# Fitting an antibody to a bacterial acyl carrier protein

One conserved serine anchors the arm on which an acyl carrier protein holds its cargo. In our target, a bacterial acyl carrier protein, the starting antibody Fv covers that serine and the greasy helical surface beside it.

Target sequence: MEQKIINILSEIKEDETLKNSLSSDSKIIDKVGLDSLQMINFILMVEEAFNIEIDYEEFDFDYLESINSFCNFLKAI

Starting antibody: VH: EVQLVESGGGLVQPGGSLRLSCAASGFTLRKYNMHWVRQAPGKGLEWLGEIFPFPGIIDYADSVKGRFTISADTSKNTAYLQMNSLRAEDTAVYYCARLYFSRRILALDYWGQGTLVTVSS VL: DIQMTQSPSSLSASVGDRVTITCRASQDIRNYLAWYQQKPGKAPKLLIYSADSLQSGVPSRFSGSGSGTDFTLTISSLQPEDFATYYCQQARRLPLTFGQGTKVEIK

In silico complex, binder last:
């Protein structure tokens, strides 16, 4: 799960070095630095990659504090 | 039904300030990405910036960065565009629009009627 | 910034005609393209999202195609209410950018 998330972030940022520099504890918003459109595209790519539907009304960007915290949110779906 | 209503447009002198409002109904603004777009008379559409009210991500076009401020009051279901240091080239109809996103959808699906801002001596 | 170029800038057509408008992106935008219709004095209205998907309530005579950098809006049989200006818009990256518009006029 975490590696797929890292690969999606690398694709959105167009930065292959993220595959080596990101880990479970990495802060997505602070360390990766997504604008709102990149954030929206991230959510859409995650929904497709895991074949899930993220409830837009229930989503909290605090879930993106770290890769691990986001994976825990996804597992609860 | 989803509705967006802009207000606060009018005539202002160069160097002046104006605050536009975008009142939303039929959805909870807090959870949606809101955009400001303007259209000068007889011209095309120019994106100005956006706000994701929760958790408050905000971005601006370079042409207005430092002069315009986007904000939202989720208790009033309203977004705002504060415009400072206005110039003649800021004369336009100003729209707010909702970016709808879900599986395979990413588009400005609802727009307000627009509010005219005229910057003239 | 990603530049969006529409062609033609304007066209004249008769009711019943097939109309084709093209939009070219300066960079790969995958399918993150929308088409809007704008009538005089009105706000833009979403027609097509994700390059080829029809927005709810939009007549089936409208269709979109393309991916990457080249996109097309087609009106299969032009109706009187279709005389308007049409804009493409990319949503791959900020800033959101629009084509310059295509004015469809009655012949």
């Amino acid at each position: 799960m975490e590696q797929k998330i890292i690969n999606i972030l690398s694709e959105i940022k167009e930065d292959e070095t993220l595959k080596n520099s990101l880990s479970s504890d990495s802060k997505i918003i602070d360390k990766v630095g997504l604008d709102s459109l990149q954030m929206i595209n991230f959510i859409l790519m995650v929904e497709e990659a895991f074949n899930i539907e993220i409830d837009y009304e229930e989503f909290d960007f605090d879930y993106l504090e770290s890769i691990n915290s986001f994976c825990n949110f996804l597992k609860a779906i | 039904e989803v509705q967006l209503v802009e207000s606060g447009g009018g005539l202002v002198q160069p160097g002046g300030s104006l605050r536009l409002s975008c009142a939303a109904s039929g959805f909870t603004l807090r959870k949606y990405n809101m955009h400001w777009v303007r259209q000068a008379p007889g011209k095309g559409l120019e994106w100005l910036g956006e706000i994701f009210p929760f958790p408050g991500i905000i971005d601006y076009a370079d042409s207005v960065k430092g002069r315009f401020t986007i904000s939202a009051d989720t208790s009033k279901n309203t977004a705002y565009l504060q415009m400072n240091s206005l110039r003649a080239e800021d004369t336009a109809v100003y729209y707010c629009a909702r970016l709808y996103f879900s599986r395979r959808i990413l588009a400005l699906d609802y727009w307000g009627q627009g509010t005219l801002v005229t910057v003239s001596s | 910034d990603i530049q969006m170029t529409q062609s033609p800038s304007s066209l004249s057509a008769s009711v019943g005609d097939r109309v084709t408008i093209t939009c070219r992106a300066s960079q790969d935008i995958r399918n993150y393209l929308a088409w809007y219709q704008q009538k005089p004095g009105k706000a833009p209205k979403l027609l097509i999202y994700s390059a080829d998907s029809l927005q709810s309530g939009v007549p089936s005579r409208f269709s979109g195609s393309g991916s990457g950098t080249d996109f097309t809006l087609t009106i299969s049989s032009l109706q009187p209410e279709d005389f308007a200006t049409y804009y493409c818009q990319q949503a791959r990256r900020l800033p959101l950018t629009f084509g310059q518009g295509t004015k469809v006029e009655i012949k």

Every complex here is modeled and every binding outcome predicted, with nothing measured. Residues are numbered sequentially along each chain, without a standard antibody scheme.

## 1. Heavy-chain P55D and F101L

Heavy-chain P55, in CDR-H2, rests against target F61, while F101, in CDR-H3, lies on target I40, L44 and Y56. Replacing them with aspartate and leucine is predicted to destabilize the complex, and the starting design stays.

No reliable pose emerges. A charge beside an aromatic ring could be costly, as could a smaller side chain on the hydrophobic patch.

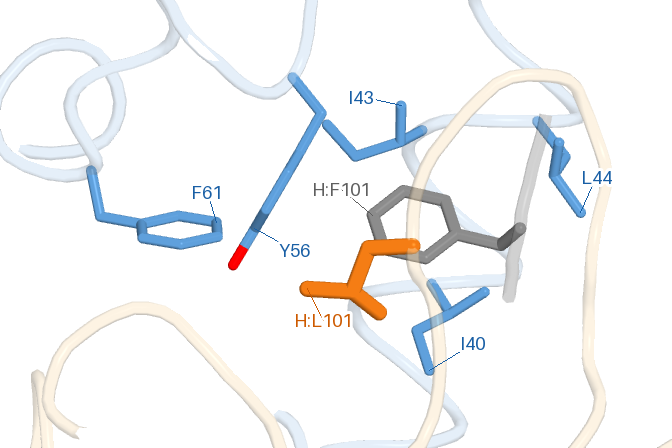
Heavy-chain F101L near target I40, L44 and Y56, with the old side chain gray, the new one orange and target residues blue. In every panel, a dashed line is a polar contact in that particular model; the text follows the consensus of the predictions, so the two can differ.

## 2. Heavy-chain F52W and R104E

Heavy-chain F52 touches target S36, I40 and F61 from CDR-H2; R104, in CDR-H3, has no lasting partner. Computed binding goes up, and both mutations carry forward.

W52 keeps the old contacts and adds target M39, while E104 stays unengaged. Heavy-chain E50 gains a hydrogen bond to the target S36 backbone, and heavy-chain R103 pairs with target E47. The larger ring plausibly covers more hydrophobic surface, though removing a positive charge could also contribute.

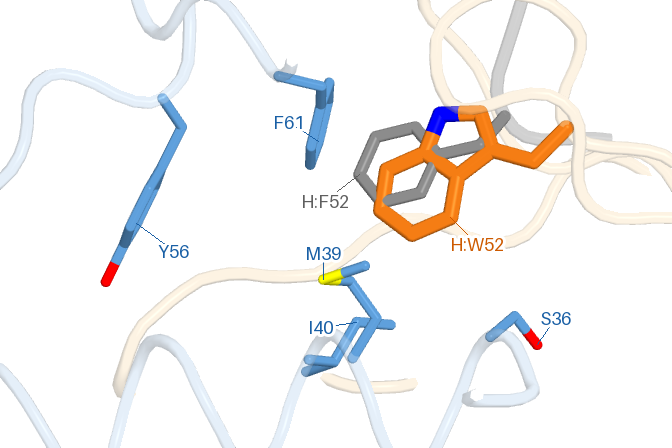
Heavy-chain F52W with target S36, M39, I40 and F61.

## 3. Heavy-chain R103S and light-chain L94R

Heavy-chain R103 forms a salt bridge with target E47 and a hydrogen bond to the target I52 backbone. Light-chain L94, in CDR-L3, sits against target D35 and L37. The pair is computed to be strongly unfavorable and is dropped.

The pose is too uncertain to read. Serine cannot make the salt bridge, and arginine may suit target L37 poorly despite the acid nearby.

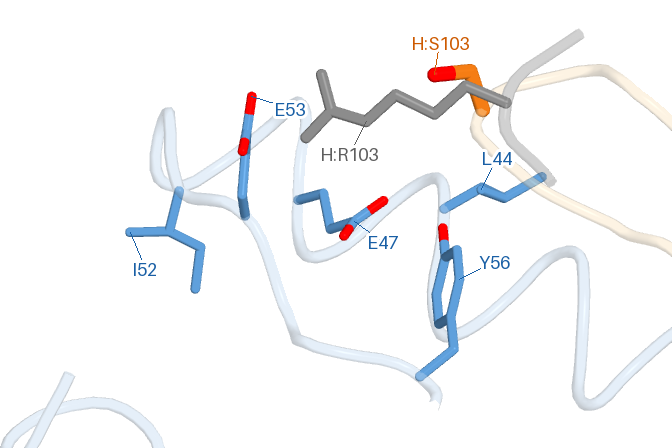
Heavy-chain R103S near target E47 and I52.

## 4. Heavy-chain I57Q and F101G

Heavy-chain I57, in CDR-H2, contacts target D35, S36 and M39, and heavy-chain F101 covers target I40 and Y56. Computed binding goes down, so neither mutation stays.

The model settles on no dependable arrangement. Both changes give up hydrophobic surface, and glycine may also loosen CDR-H3.

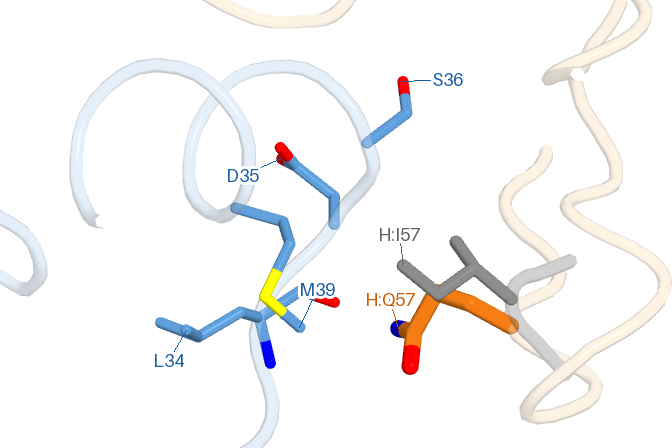
Heavy-chain I57Q beside target D35, S36 and M39.

## 5. Heavy-chain E50Y and F54K

In CDR-H2, E50 hydrogen-bonds to target S36, backbone included, and F54 leans on target D60 and F61. These mutations are predicted to destabilize the complex severely and are discarded.

There is no trustworthy pose to inspect. Tyrosine may crowd the serine, or lysine may be a poor substitute beside the target's aromatic ring.

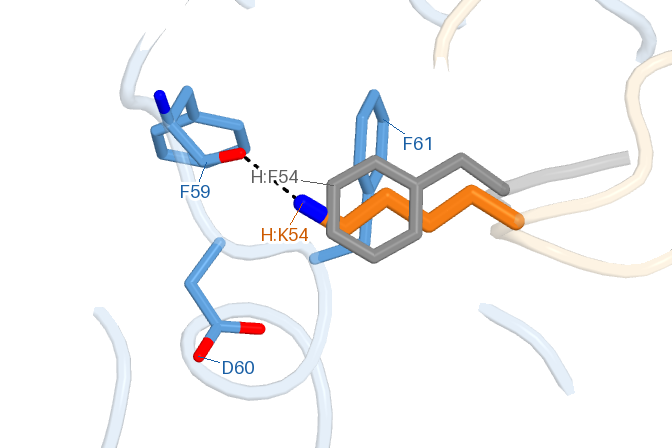
Heavy-chain F54K near target F59, D60 and F61.

## 6. Heavy-chain I57H and light-chain R92M

Heavy-chain I57 lies along target D35, S36 and M39, whereas light-chain R92, in CDR-L3, only grazes target L37. The combination is computed to be unfavorable and is set aside.

M92 remains peripheral, and H57 merely brushes target L34 and D35. Contacts shift around it: heavy-chain W52 loses target I40, and heavy-chain P55 trades target F61 for I29. Histidine may seat CDR-H2 less well than isoleucine.

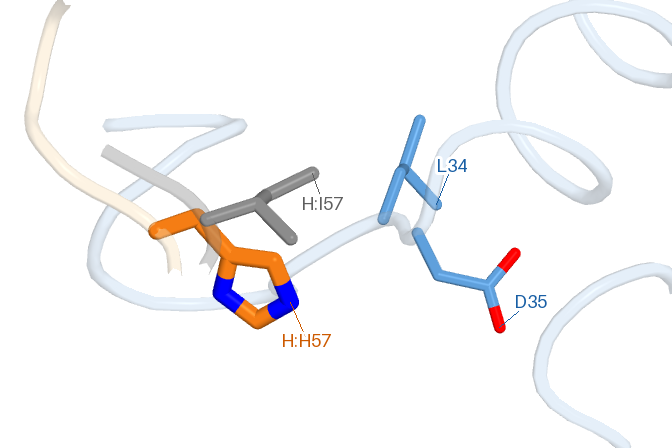
Heavy-chain I57H with target L34 and D35, the old binder laid onto the new pose.

## 7. Heavy-chain F101R

Here the heavy-chain phenylalanine on target I40 and Y56 changes alone, to arginine. Computed binding falls, and F101 stays.

Arginine reaches the same residues, but heavy-chain N33 loses its hydrogen bond to target S36. A charged side chain probably suits this patch less well than a phenyl ring. The earlier leucine and glycine results also fit a preference for phenylalanine, though neither was tested alone.

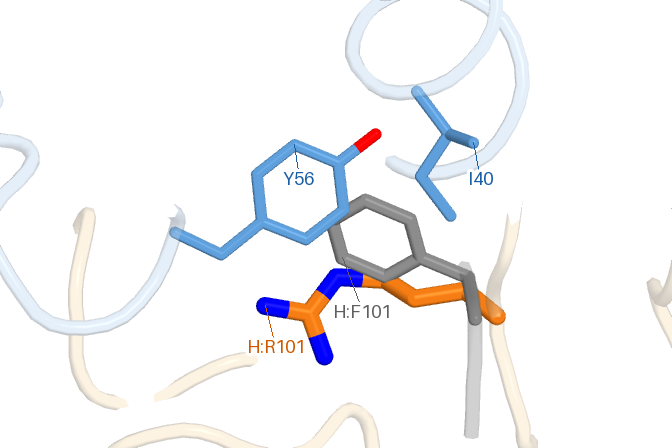
Heavy-chain F101R against target I40 and Y56.

## 8. Heavy-chain K31N and W52L

Heavy-chain K31, in CDR-H1, hydrogen-bonds to the target E57 backbone, and heavy-chain W52 spans target S36, M39, I40 and F61. The new pair is predicted to destabilize the complex and is not kept.

N31 hardly reaches target E57, L52 retains only target S36, and heavy-chain E50 loses its bond to that serine's backbone. Leucine looks too small for position 52, although asparagine may share the cost.

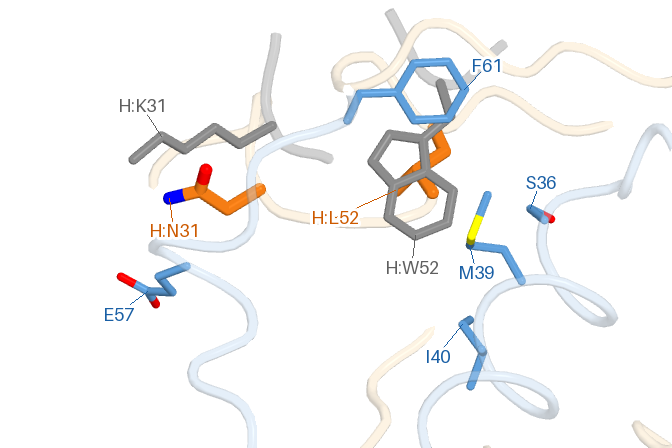
Heavy-chain W52L and K31N with target S36, M39, I40, E57 and F61.

## 9. Heavy-chain P55F and G56R

Heavy-chain P55 touches target F61, while its neighbor G56 makes no steady contact. The mutations are computed to be favorable, and this becomes the best design so far.

F55 nestles among target M39, F61 and L64. R56 lies against target I29 and forms salt bridges with target D30 and E65. Either the extra hydrophobic burial or the charge pairing could explain the gain.

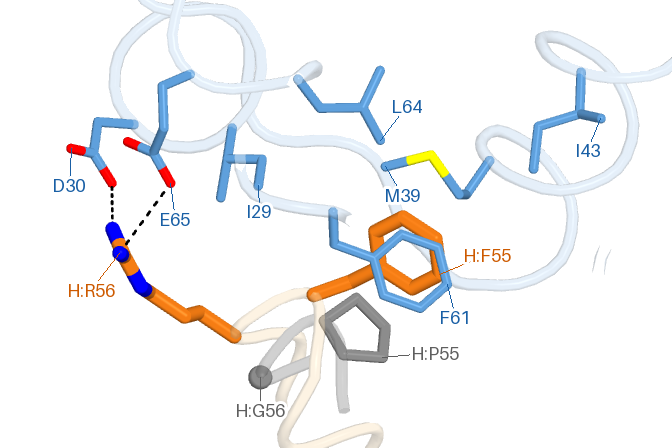
Heavy-chain P55F and G56R with target I29, D30, M39, F61, L64 and E65.

## 10. Heavy-chain F54L

Heavy-chain F54, now resting on target F61, becomes leucine. This is predicted to stabilize the complex, so it carries forward.

L54 contacts F59 in a target loop instead. Heavy-chain F55 reaches target I43, and heavy-chain K31 gains a salt bridge with target E57, while heavy-chain R56 loses its bridge to target D30. A smaller, still nonpolar residue may let the neighboring ring settle deeper.

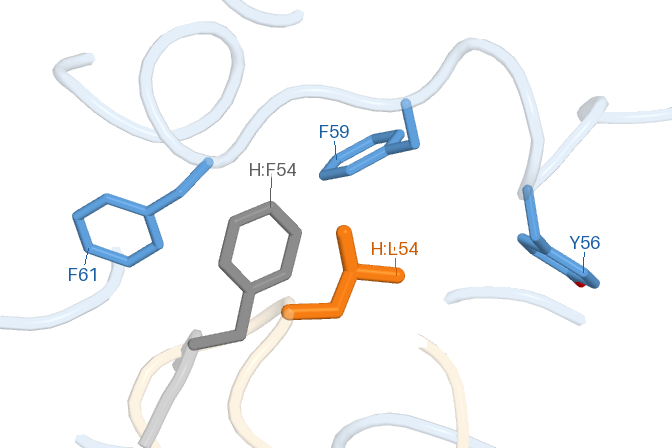
Heavy-chain F54L among target Y56, F59 and F61.

## 11. Light-chain R92Y

Light-chain R92 makes only glancing contact with target L37. With tyrosine there, computed binding is essentially unchanged, and arginine stays.

Y92 just skims the same leucine, suggesting that this position sits too far out to matter much.

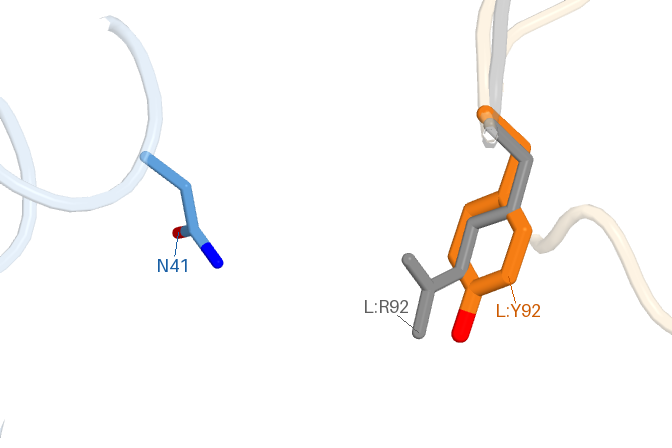
Light-chain R92Y near target N41.

## 12. Heavy-chain F55P

Heavy-chain F55, surrounded by target M39, I43, F59 and L64, reverts to proline. The reversal is computed to be unfavorable, so phenylalanine remains.

Proline touches only target F61, and heavy-chain L54 loses target F59. This single change isolates the value of F55, which likely fills a hydrophobic hollow beyond proline's reach.

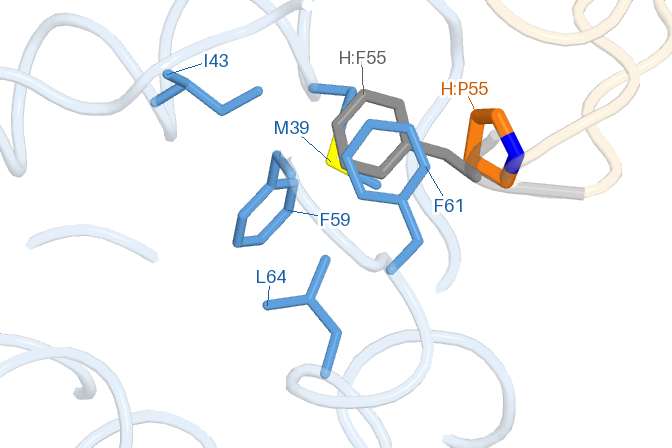
Heavy-chain F55P with target M39, I43, F59, F61 and L64.

## 13. Heavy-chain E50N and R56V

Heavy-chain E50 hydrogen-bonds to target S36, and heavy-chain R56 by now rests on target F61. Computed binding holds about level, leaving the best design so far in place.

N50 still bonds to the serine, whose backbone now pairs with heavy-chain D59. V56 keeps the contact with target F61. That compensation may explain the tie, and the arginine's charge appears dispensable.

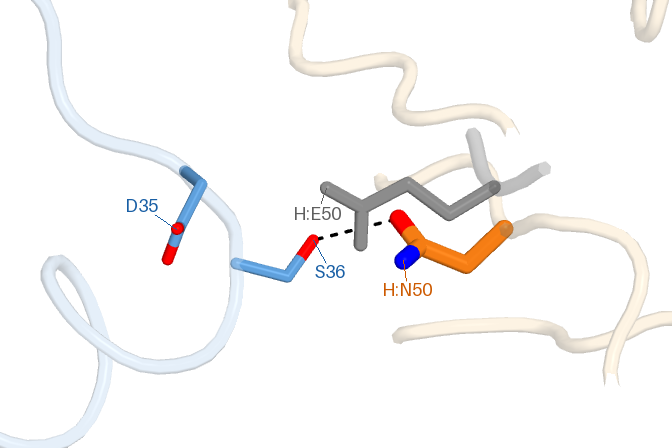
Heavy-chain E50N beside target D35 and S36.

## 14. Heavy-chain R56K and light-chain Y32M

Heavy-chain R56 lies on target F61; light-chain Y32, in CDR-L1, brushes target N41. The pair is computed to be roughly neutral and is not adopted.

K56 keeps the same partner, and M32 finds no steady one. Heavy-chain K31 loses its salt bridge to target E57, hinting that this bridge adds little.

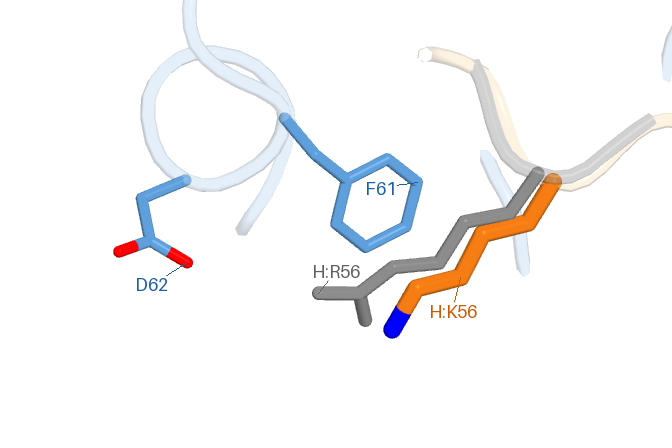
Heavy-chain R56K near target F61 and D62.

## 15. Heavy-chain K31I and N33P

In CDR-H1, K31 engages target E57 through a salt bridge and a backbone hydrogen bond, and N33 hydrogen-bonds to target S36. Computed binding goes up, and both mutations are kept.

I31 sits against target Y56 and E57, and P33 against target S36. Heavy-chain R30 takes over the bond to the target E57 backbone, while heavy-chain L54 gains target Y56. Better packing around the tyrosine or a stiffer loop could be responsible.

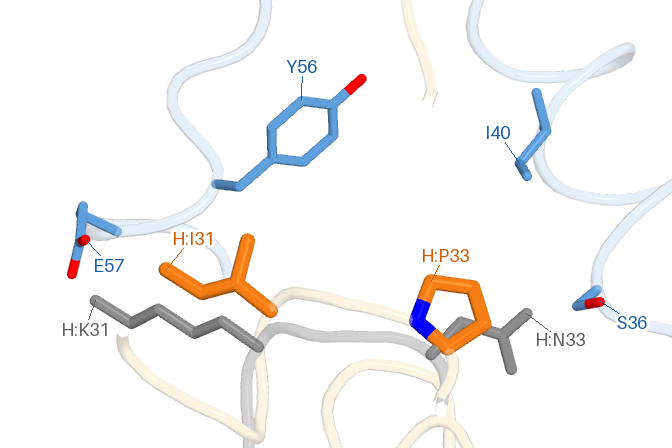
Heavy-chain K31I and N33P with target S36, I40, Y56 and E57.

## What this target wants

Design 15 is the best overall, with a confidently modeled interface and predicted binding far above the start. It carries K31I, N33P, F52W, F54L, P55F, G56R and R104E, all in the heavy chain.

Final antibody: VH: EVQLVESGGGLVQPGGSLRLSCAASGFTLRIYPMHWVRQAPGKGLEWLGEIWPLFRIIDYADSVKGRFTISADTSKNTAYLQMNSLRAEDTAVYYCARLYFSREILALDYWGQGTLVTVSS VL: DIQMTQSPSSLSASVGDRVTITCRASQDIRNYLAWYQQKPGKAPKLLIYSADSLQSGVPSRFSGSGSGTDFTLTISSLQPEDFATYYCQQARRLPLTFGQGTKVEIK

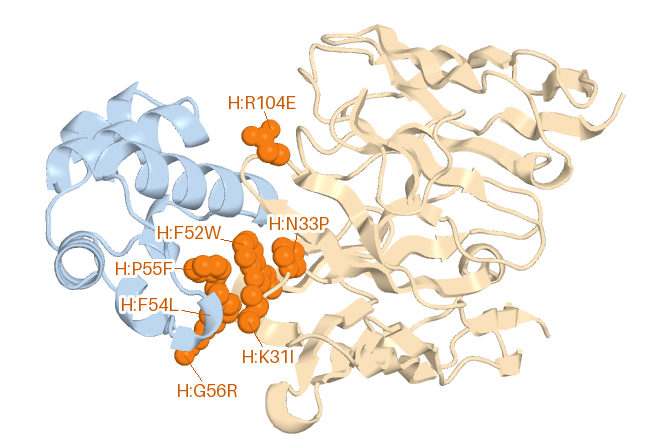
The final complex, with the target pale blue, the binder pale orange and side chains that differ from the start as orange spheres.

The predictions favor a hydrophobic center supplied by the heavy chain. The clearest evidence is for F55 among target M39, I43, F59 and L64, F101 on target I40 and Y56, and leucine over phenylalanine at 54. Paired mutations also support heavy-chain W52 over target M39 and I40, I57 near target D35 and M39, and I31 with P33.

Around that center, the favored design offers target S36 a hydrogen-bond partner at heavy-chain 50, where glutamate and asparagine both appear to serve. Heavy-chain R103 and light-chain R93 meet target E48 and E14, while heavy-chain L106 and light-chain L94 cover target L37. Heavy-chain 56 and light-chain 32 and 92 seem tolerant.

The predictions argue against charge at heavy-chain 101 and proline at 55. Less directly, they discourage shrinking heavy-chain 52 or 101, putting polar residues at 54, 55 or 57, adding bulk at 50, or giving up heavy-chain R103 and light-chain L94 together.